The target is a SIMPL domain-containing protein from a Bacillota bacterium, possibly a single domain of it.

Target sequence: MAERTIHVTGKGMLRLAPDLIGLTLSTSASDADYAQAVQTAEQSSACIAQTIAKTIGPDHIRSAGVRVEPRYESVTENGVQTRRRTGYTATHRLKAEFPADPALFADVLKALSDSGASPELSVEYTLAHAEKARRRAAALAVRDAKKRAEALAAAAGVKLGSVRTVESGGHGAFPAVRAMAMRANDLSELAPEEIEIAEEVTVVFDID

Starting minibinder: MRRRRRRRGRARIHIRFEGDKATITLTYTRLDDGSVTSVEYTFTVPREEIVNYAPLLLNSGDPPSFRELIELRIR

Co-folded model of the target and the binder:
């Protein structure tokens, strides 16, 4: 009736230096007319995309959508304050990825500077092969589970058998890793933090 | 044996082009005993000079001191 089993949780972790820059670029245009705001934002975004494509290639740039929001301002008339819609703001978002190379980043910044456009951009350090890293961490988690199960089996005086089930959970945080304190004025040691890929698996082994 | 002194909190970089200027915001975030601490530095440079900051933003060379970063944001 009851199966004889050992249940363990295994953990795997990799720390990897980022090798890819991700940019999220946004450009906004405002107009009293909805369609004009959208068109102006799209024209600016297309200009930015074409400018960057000369440096990193068009296959590394994609649209991430357009959002339009109404704009209001307070209007005071005869001592009464009201809100009145004055137009619309359209924001177009682009995403670009390229190798984490200072010379290439400088070329992108120069292209944006020369373009005359007014984008906002956020710079992110990431991994070119993050999915491969996740698979490697999962394999490490399974190996950790096996080591834990072997220790339990040995202590209990039984033989560890075959794997019955493997359940992979979606996990992000690496347990027990604490950030090192960083003093506010120690910028000479600035470097992108390594990316931690952590996976956790639950494995059931037969015994005997 | 001990945590390495060089491990740092996450740095985020935001750049806004506006007219003839570019504004750079650097955000450093760290975890201290389950709490999050952030420090932001914002400075504005002439738009055409933004390219000169690419090595600083990605730097593996001689990074500027904290004092130099603060002084650059002024005027």

All structures and binding outcomes here are computed predictions, with no experiment behind them.

The first trial, Arg4Lys+Arg7Glu, is predicted to be indistinguishable from the starting design, which remains the template. Both binder loop residues lose contact with target Met180, and Glu7 only grazes target Val177 as the binder repositions. Tolerance of a charge reversal suggests that this loop contributes little.

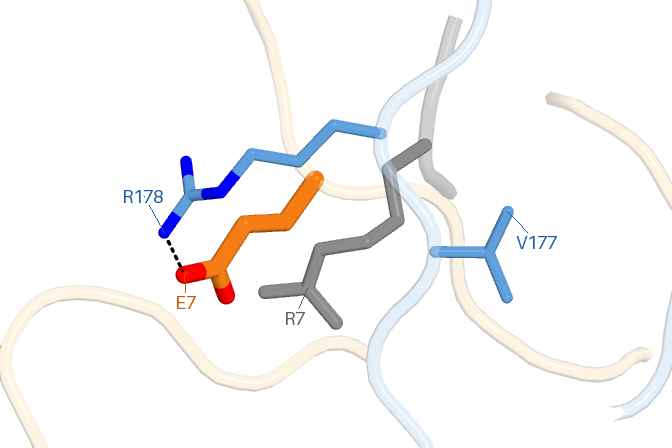
Arg7Glu near Val177 and Arg178, with the old binder overlaid on the new pose, the old side chain gray, the new one orange and target residues blue. Here and below, any dashes link polar atoms that lie close in one sampled model; the text goes by what most predictions agree on, which may be fewer bonds.

Under Arg3Phe+Arg4His, predicted binding is essentially unaffected, and the template stays. Position 3 has no lasting target contact with either side chain, and His4 gives up only a faint touch on target Met180. The new rings apparently find nothing to settle against.

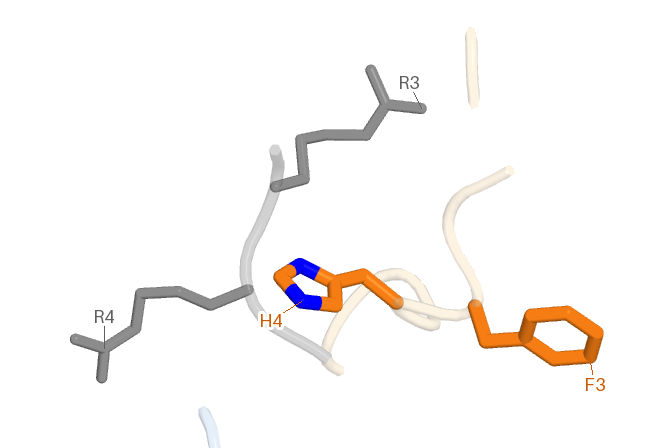
Arg3Phe and Arg4His, with the old binder overlaid on the new pose and no target residue near enough to draw.

Tyr28Glu leaves the binder about equally good in the prediction and is not kept. Tyr28, on the binder's second strand, rests against target Met182, whereas glutamate makes no stable contact and the binder moves. That aromatic contact appears dispensable.

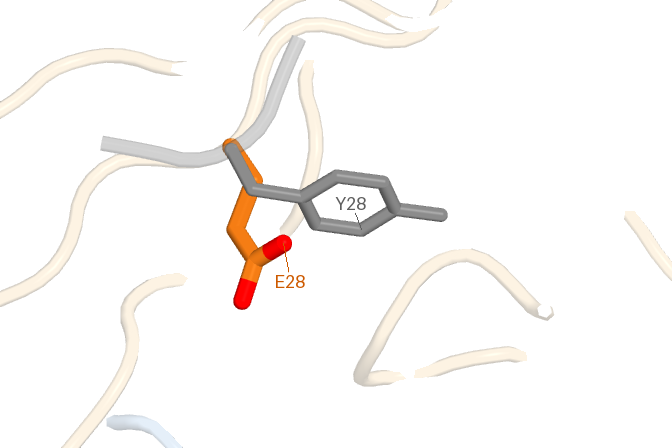
Tyr28Glu, with the old binder overlaid on the new pose and no target residue within drawing range.

The Phe17Val+Arg30Val mutant is expected to bind far less avidly than the template, and yields no reliable bound model. In the template, Phe17 on the binder's first strand makes a backbone hydrogen bond with target Pro119 and nestles against it and Leu112, Ser113, Ser118 and Leu121. Arg30 has no persistent target contact. Valine is probably too small to replace the ring, though the substitution on strand 2 could also matter.

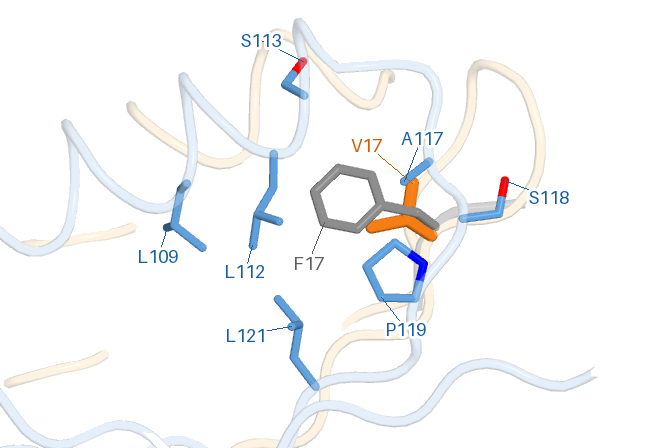
Phe17Val among target Leu112, Ser113, Ser118, Pro119 and Leu121.

Ile13Arg is modelled as tighter than the template and replaces it. This first-strand position keeps its backbone pairing and side-chain contact with target Val123, but loses target Tyr125. As the binder resettles, its Ser60 gains a hydrogen bond to the backbone of target Glu193, its Val51 trades target Ala106 for Leu109, and its Leu57 loses a hydrogen bond to Tyr125. Arginine's long aliphatic stem can plausibly stand in for isoleucine, but these mixed changes do not clearly explain the gain.

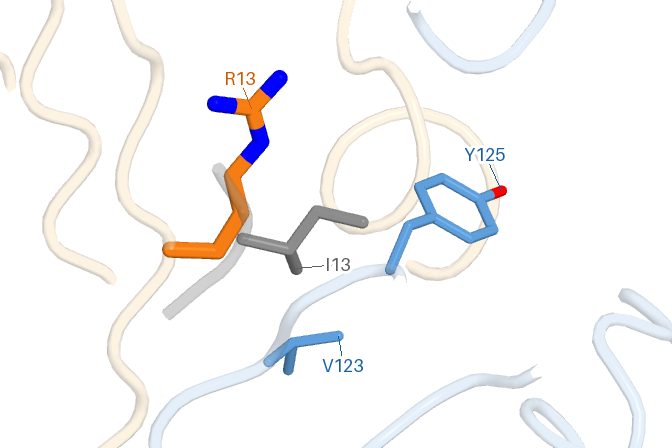
Ile13Arg beside target Val123 and Tyr125.

With Arg8Lys, modelled binding is about the same, so the Ile13Arg template stands. Lysine, at the start of strand 1, leans more fully on target Val177 than arginine does, and binder Ser60 adds contact with target Glu193. Either long, positive side chain seems to serve.

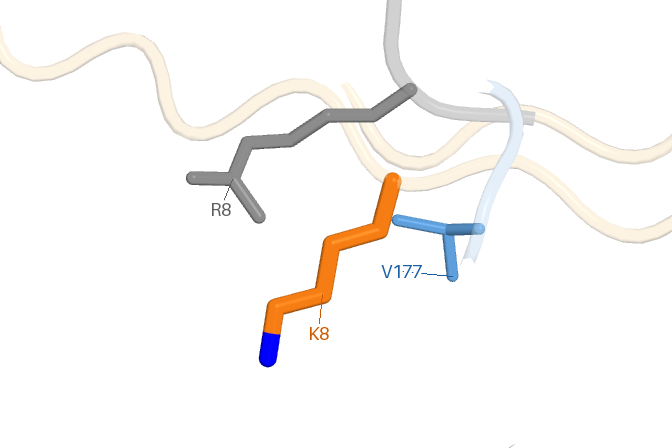
Arg8Lys next to target Val177.

Arg47Gln+Leu58Ile makes for a much weaker predicted binder, with no dependable placement on the target. Both positions lie in the binder's first helix. Arg47 hydrogen-bonds to the backbone of target Leu112, Ser113 and Ala117, while Leu58 sits among target Ile21, Pro102, Phe105 and Tyr125. Glutamine lacks arginine's reach and charge, and isoleucine branches closer to the backbone than leucine, so either could be responsible.

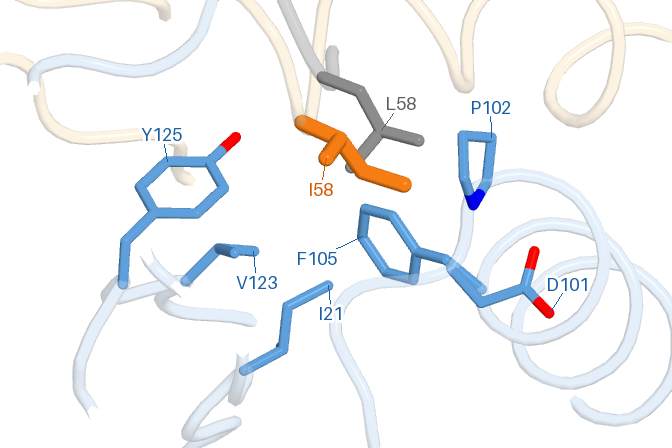
Leu58Ile among target Ile21, Pro102, Phe105 and Tyr125.

The Arg2His+Arg47Ala mutant is expected to bind less avidly than the template. Position 2 stays clear of the target, while Ala47 only brushes target Ser113 and loses all of arginine's hydrogen bonds. A new salt bridge from binder Arg16 to target Glu120 does not compensate. The likely cost is the guanidinium group, which suits the backbone carbonyls exposed where a target helix ends.

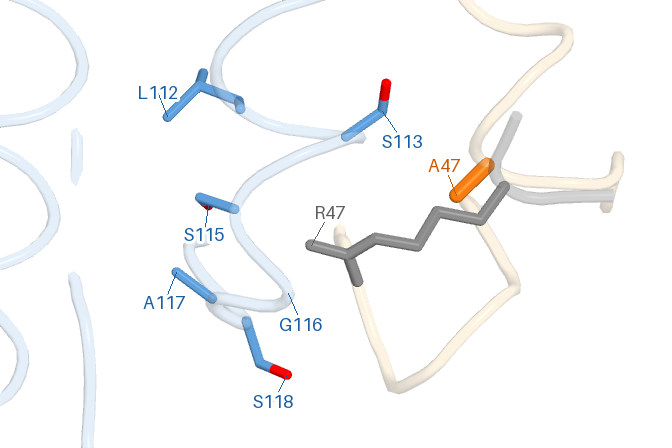
Arg47Ala facing target Leu112, Ser113, Gly116 and Ala117.

Gly9Arg+Glu68Ala is predicted to bind more tightly and becomes the template, retaining Arg13. On strand 1, Gly9 only skims target Val177, whereas Arg9 forms a salt bridge with target Glu193, despite lying near the like-charged target Arg178. On helix 2, Glu68 has no steady partner, but Ala68 fits against target Asp186 and Leu187, perhaps because charge repulsion from Asp186 is gone. The repositioned binder also brings its Leu56 onto target Leu190, while its Ala54 leaves target Ala106. Either substitution, or both, may account for the gain.

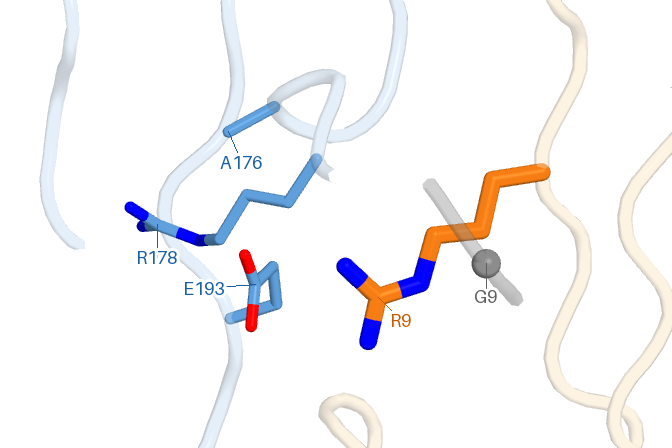
Gly9Arg with target Ala176, Arg178 and Glu193.

Under Glu48Leu+Asn59Tyr, predicted binding is far worse, and no trustworthy complex emerges. In the template, Glu48 on helix 1 just reaches target Ser113, and Asn59, in the following loop, lies against target Leu190. A bulky tyrosine might crowd that target loop, but these modest contacts do not establish the cause.

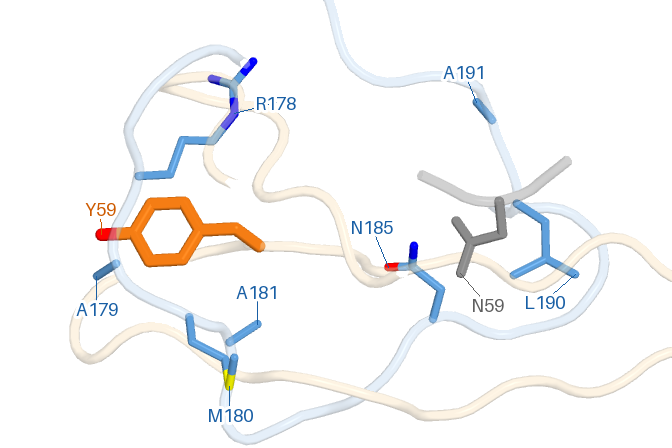
Asn59Tyr near target Met180, Asn185 and Leu190, with the variant overlaid on the earlier design's pose.

Leu58Lys+Leu72Ile leaves a weaker binder in the model. Lys58 touches only target Pro192, abandoning leucine's hydrophobic pocket and its backbone hydrogen bond to target Tyr125. On helix 2, Ile72 loses leucine's contact with target Leu187, and the binder's Leu56 and Asn59 also leave target Leu190. A charged side chain probably suits the pocket poorly, although both substitutions remove nonpolar contacts.

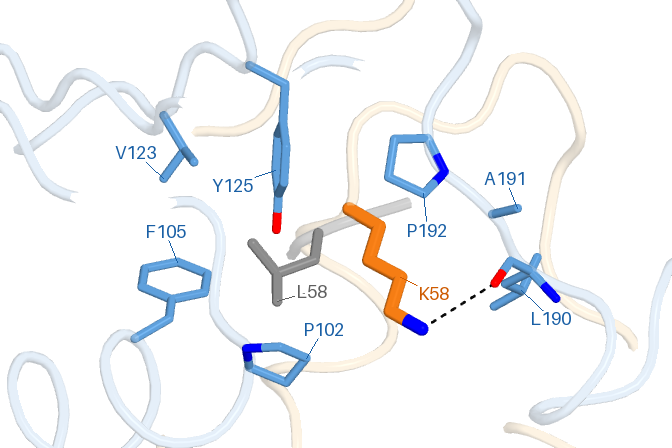
Leu58Lys with target Pro102, Phe105, Tyr125 and Pro192.

By the prediction, the Glu48Phe+Asp62Tyr mutant should bind less avidly than the template. Phe48, like glutamate, hardly meets target Ser113. In the loop between the binder's helices, Tyr62 reaches target Arg178 and Met182 but loses Asp62's backbone hydrogen bond to target Asn185. The binder moves, breaking its Arg9 salt bridge and one hydrogen bond from its Arg13 to target Val123. The added aromatic contact seems not to repay these losses.

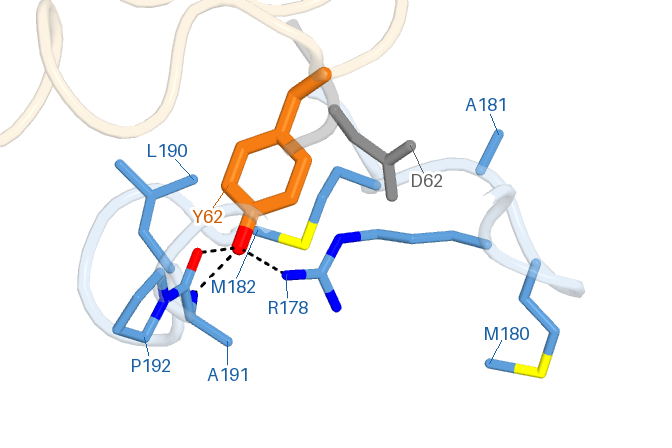
Asp62Tyr near target Arg178, Met180 and Met182.

Leu58Met+Ser65Tyr is predicted to be looser than the template. Met58 keeps all of leucine's partners and adds target Ala100 and Asp101. Tyr65, however, loses the contact with target Ala184 and the hydrogen bonds to target Asn185 and Asp186 that serine makes from the binder's loop. Binder Arg9 also loses its salt bridge as the complex rearranges. Removing the small polar serine looks the likelier cause, though methionine is not tested alone.

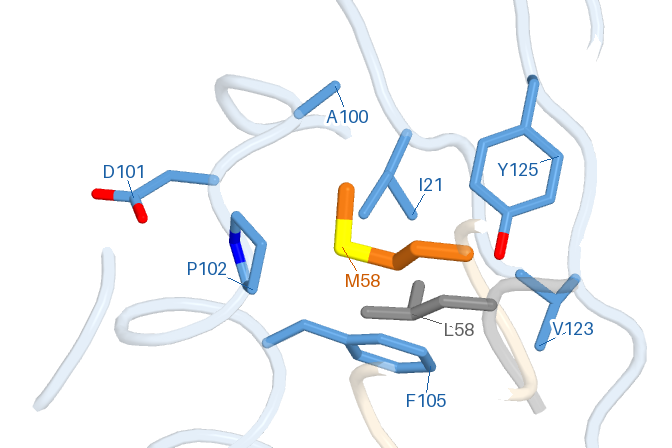
Leu58Met among target Ile21, Ala100, Asp101, Pro102, Phe105 and Tyr125.

With Arg47Thr+Leu56Phe, computed binding is much worse. Thr47 stays in touch with target Ser113, but is too short to make arginine's side-chain hydrogen bonds. Further along helix 1, Phe56 meets target Leu187 in place of Leu190, and in the altered fit binder His14 loses its hydrogen bond to target Glu120. The result fits a need for arginine at 47, though the larger residue at 56 may add to the damage.

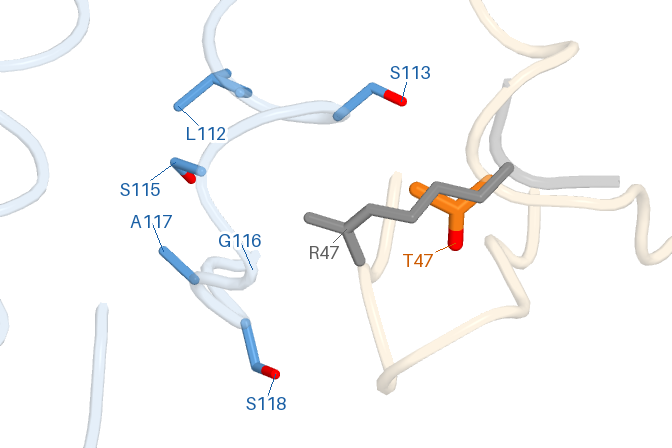
Arg47Thr facing target Leu112, Ser113, Gly116 and Ala117.

Phe17Met+Asp62Val gives a weaker predicted binder. Met17 preserves the backbone pairing and touches target Leu112 and Pro119, but loses Ser113, Ser118 and Leu121. Val62 gives up the hydrogen bond to target Asn185 and only grazes target Glu193. The binder shifts, and its Arg9 salt bridge opens. Methionine seems to fill the site less fully than a ring, but both substitutions shed contacts.

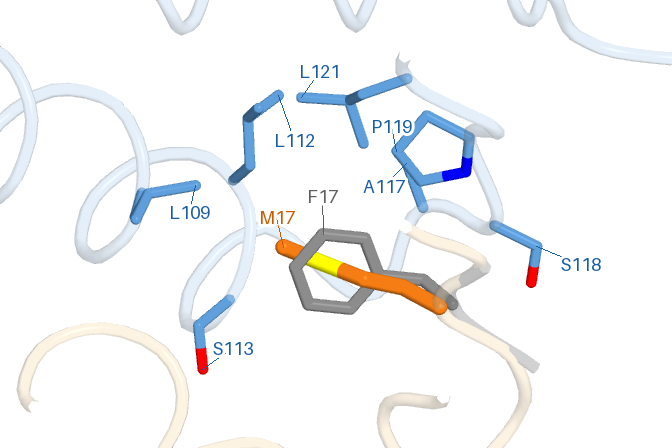
Phe17Met among target Leu112, Ser113, Pro119 and Leu121.

The Leu58Asn+Arg67Leu mutant is expected to bind less avidly than the template. Asn58 touches target Tyr125 and Pro192 but no longer Ile21, Pro102 or Phe105, while Leu67 on helix 2 loses only a marginal contact with target Asp186. The binder also slips off target Leu190. As with lysine, a polar residue appears ill suited to the pocket around position 58.

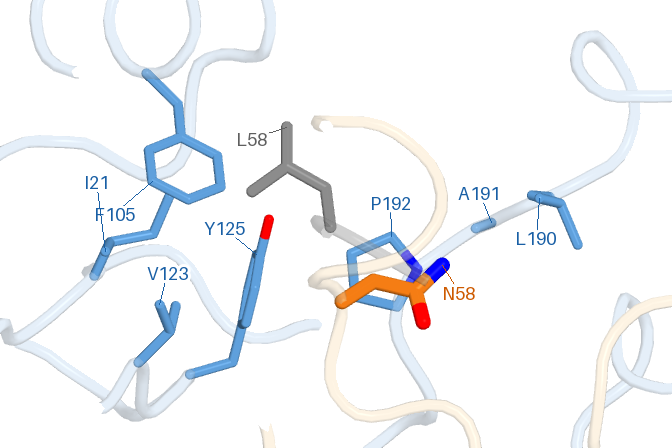
Leu58Asn with target Ile21, Phe105, Tyr125 and Pro192.

The best design carries Gly9Arg+Ile13Arg+Glu68Ala. It has a confidently modelled interface and is predicted to bind far better than the starting design.

Final sequence: MRRRRRRRRRARRHIRFEGDKATITLTYTRLDDGSVTSVEYTFTVPREEIVNYAPLLLNSGDPPSFRALIELRIR

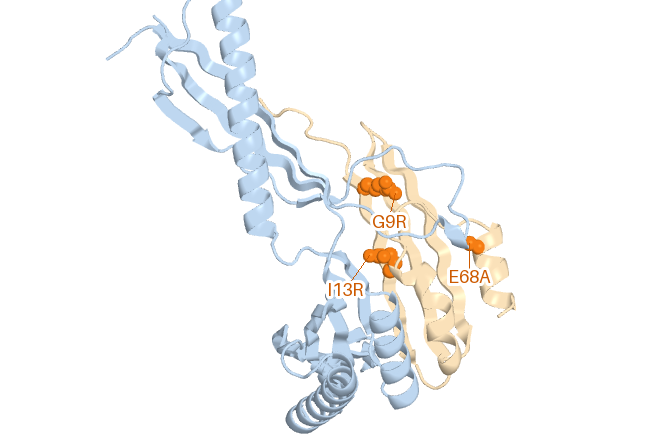
The final complex, with the target pale blue, the binder pale orange and the side chains that differ from the start as orange spheres.

The predictions favor a binder strand that pairs through positions 13, 15 and 17 with target Val123, Leu121 and Pro119, with arginine at 13 and a large aromatic ring at 17. On the binder's first helix, they favor Arg47 for the target backbone around Leu112 to Ala117, and a nonpolar Leu58 for the pocket of target Ile21, Pro102, Phe105 and Tyr125. The target's long loop is best matched by binder Arg9 near Glu193, Asp62 and Ser65 along Asn185 and Asp186, and the small, uncharged Ala68 against Asp186 and Leu187. Apart from Arg13, these side-chain preferences are inferred from paired substitutions.

The models argue against shorter side chains at binder positions 17 and 47, polar or charged ones at 58, and bulky aromatics at 56, 59, 62 and 65. The substitutions tried at binder positions 3, 4, 7, 8 and 28 make little predicted difference.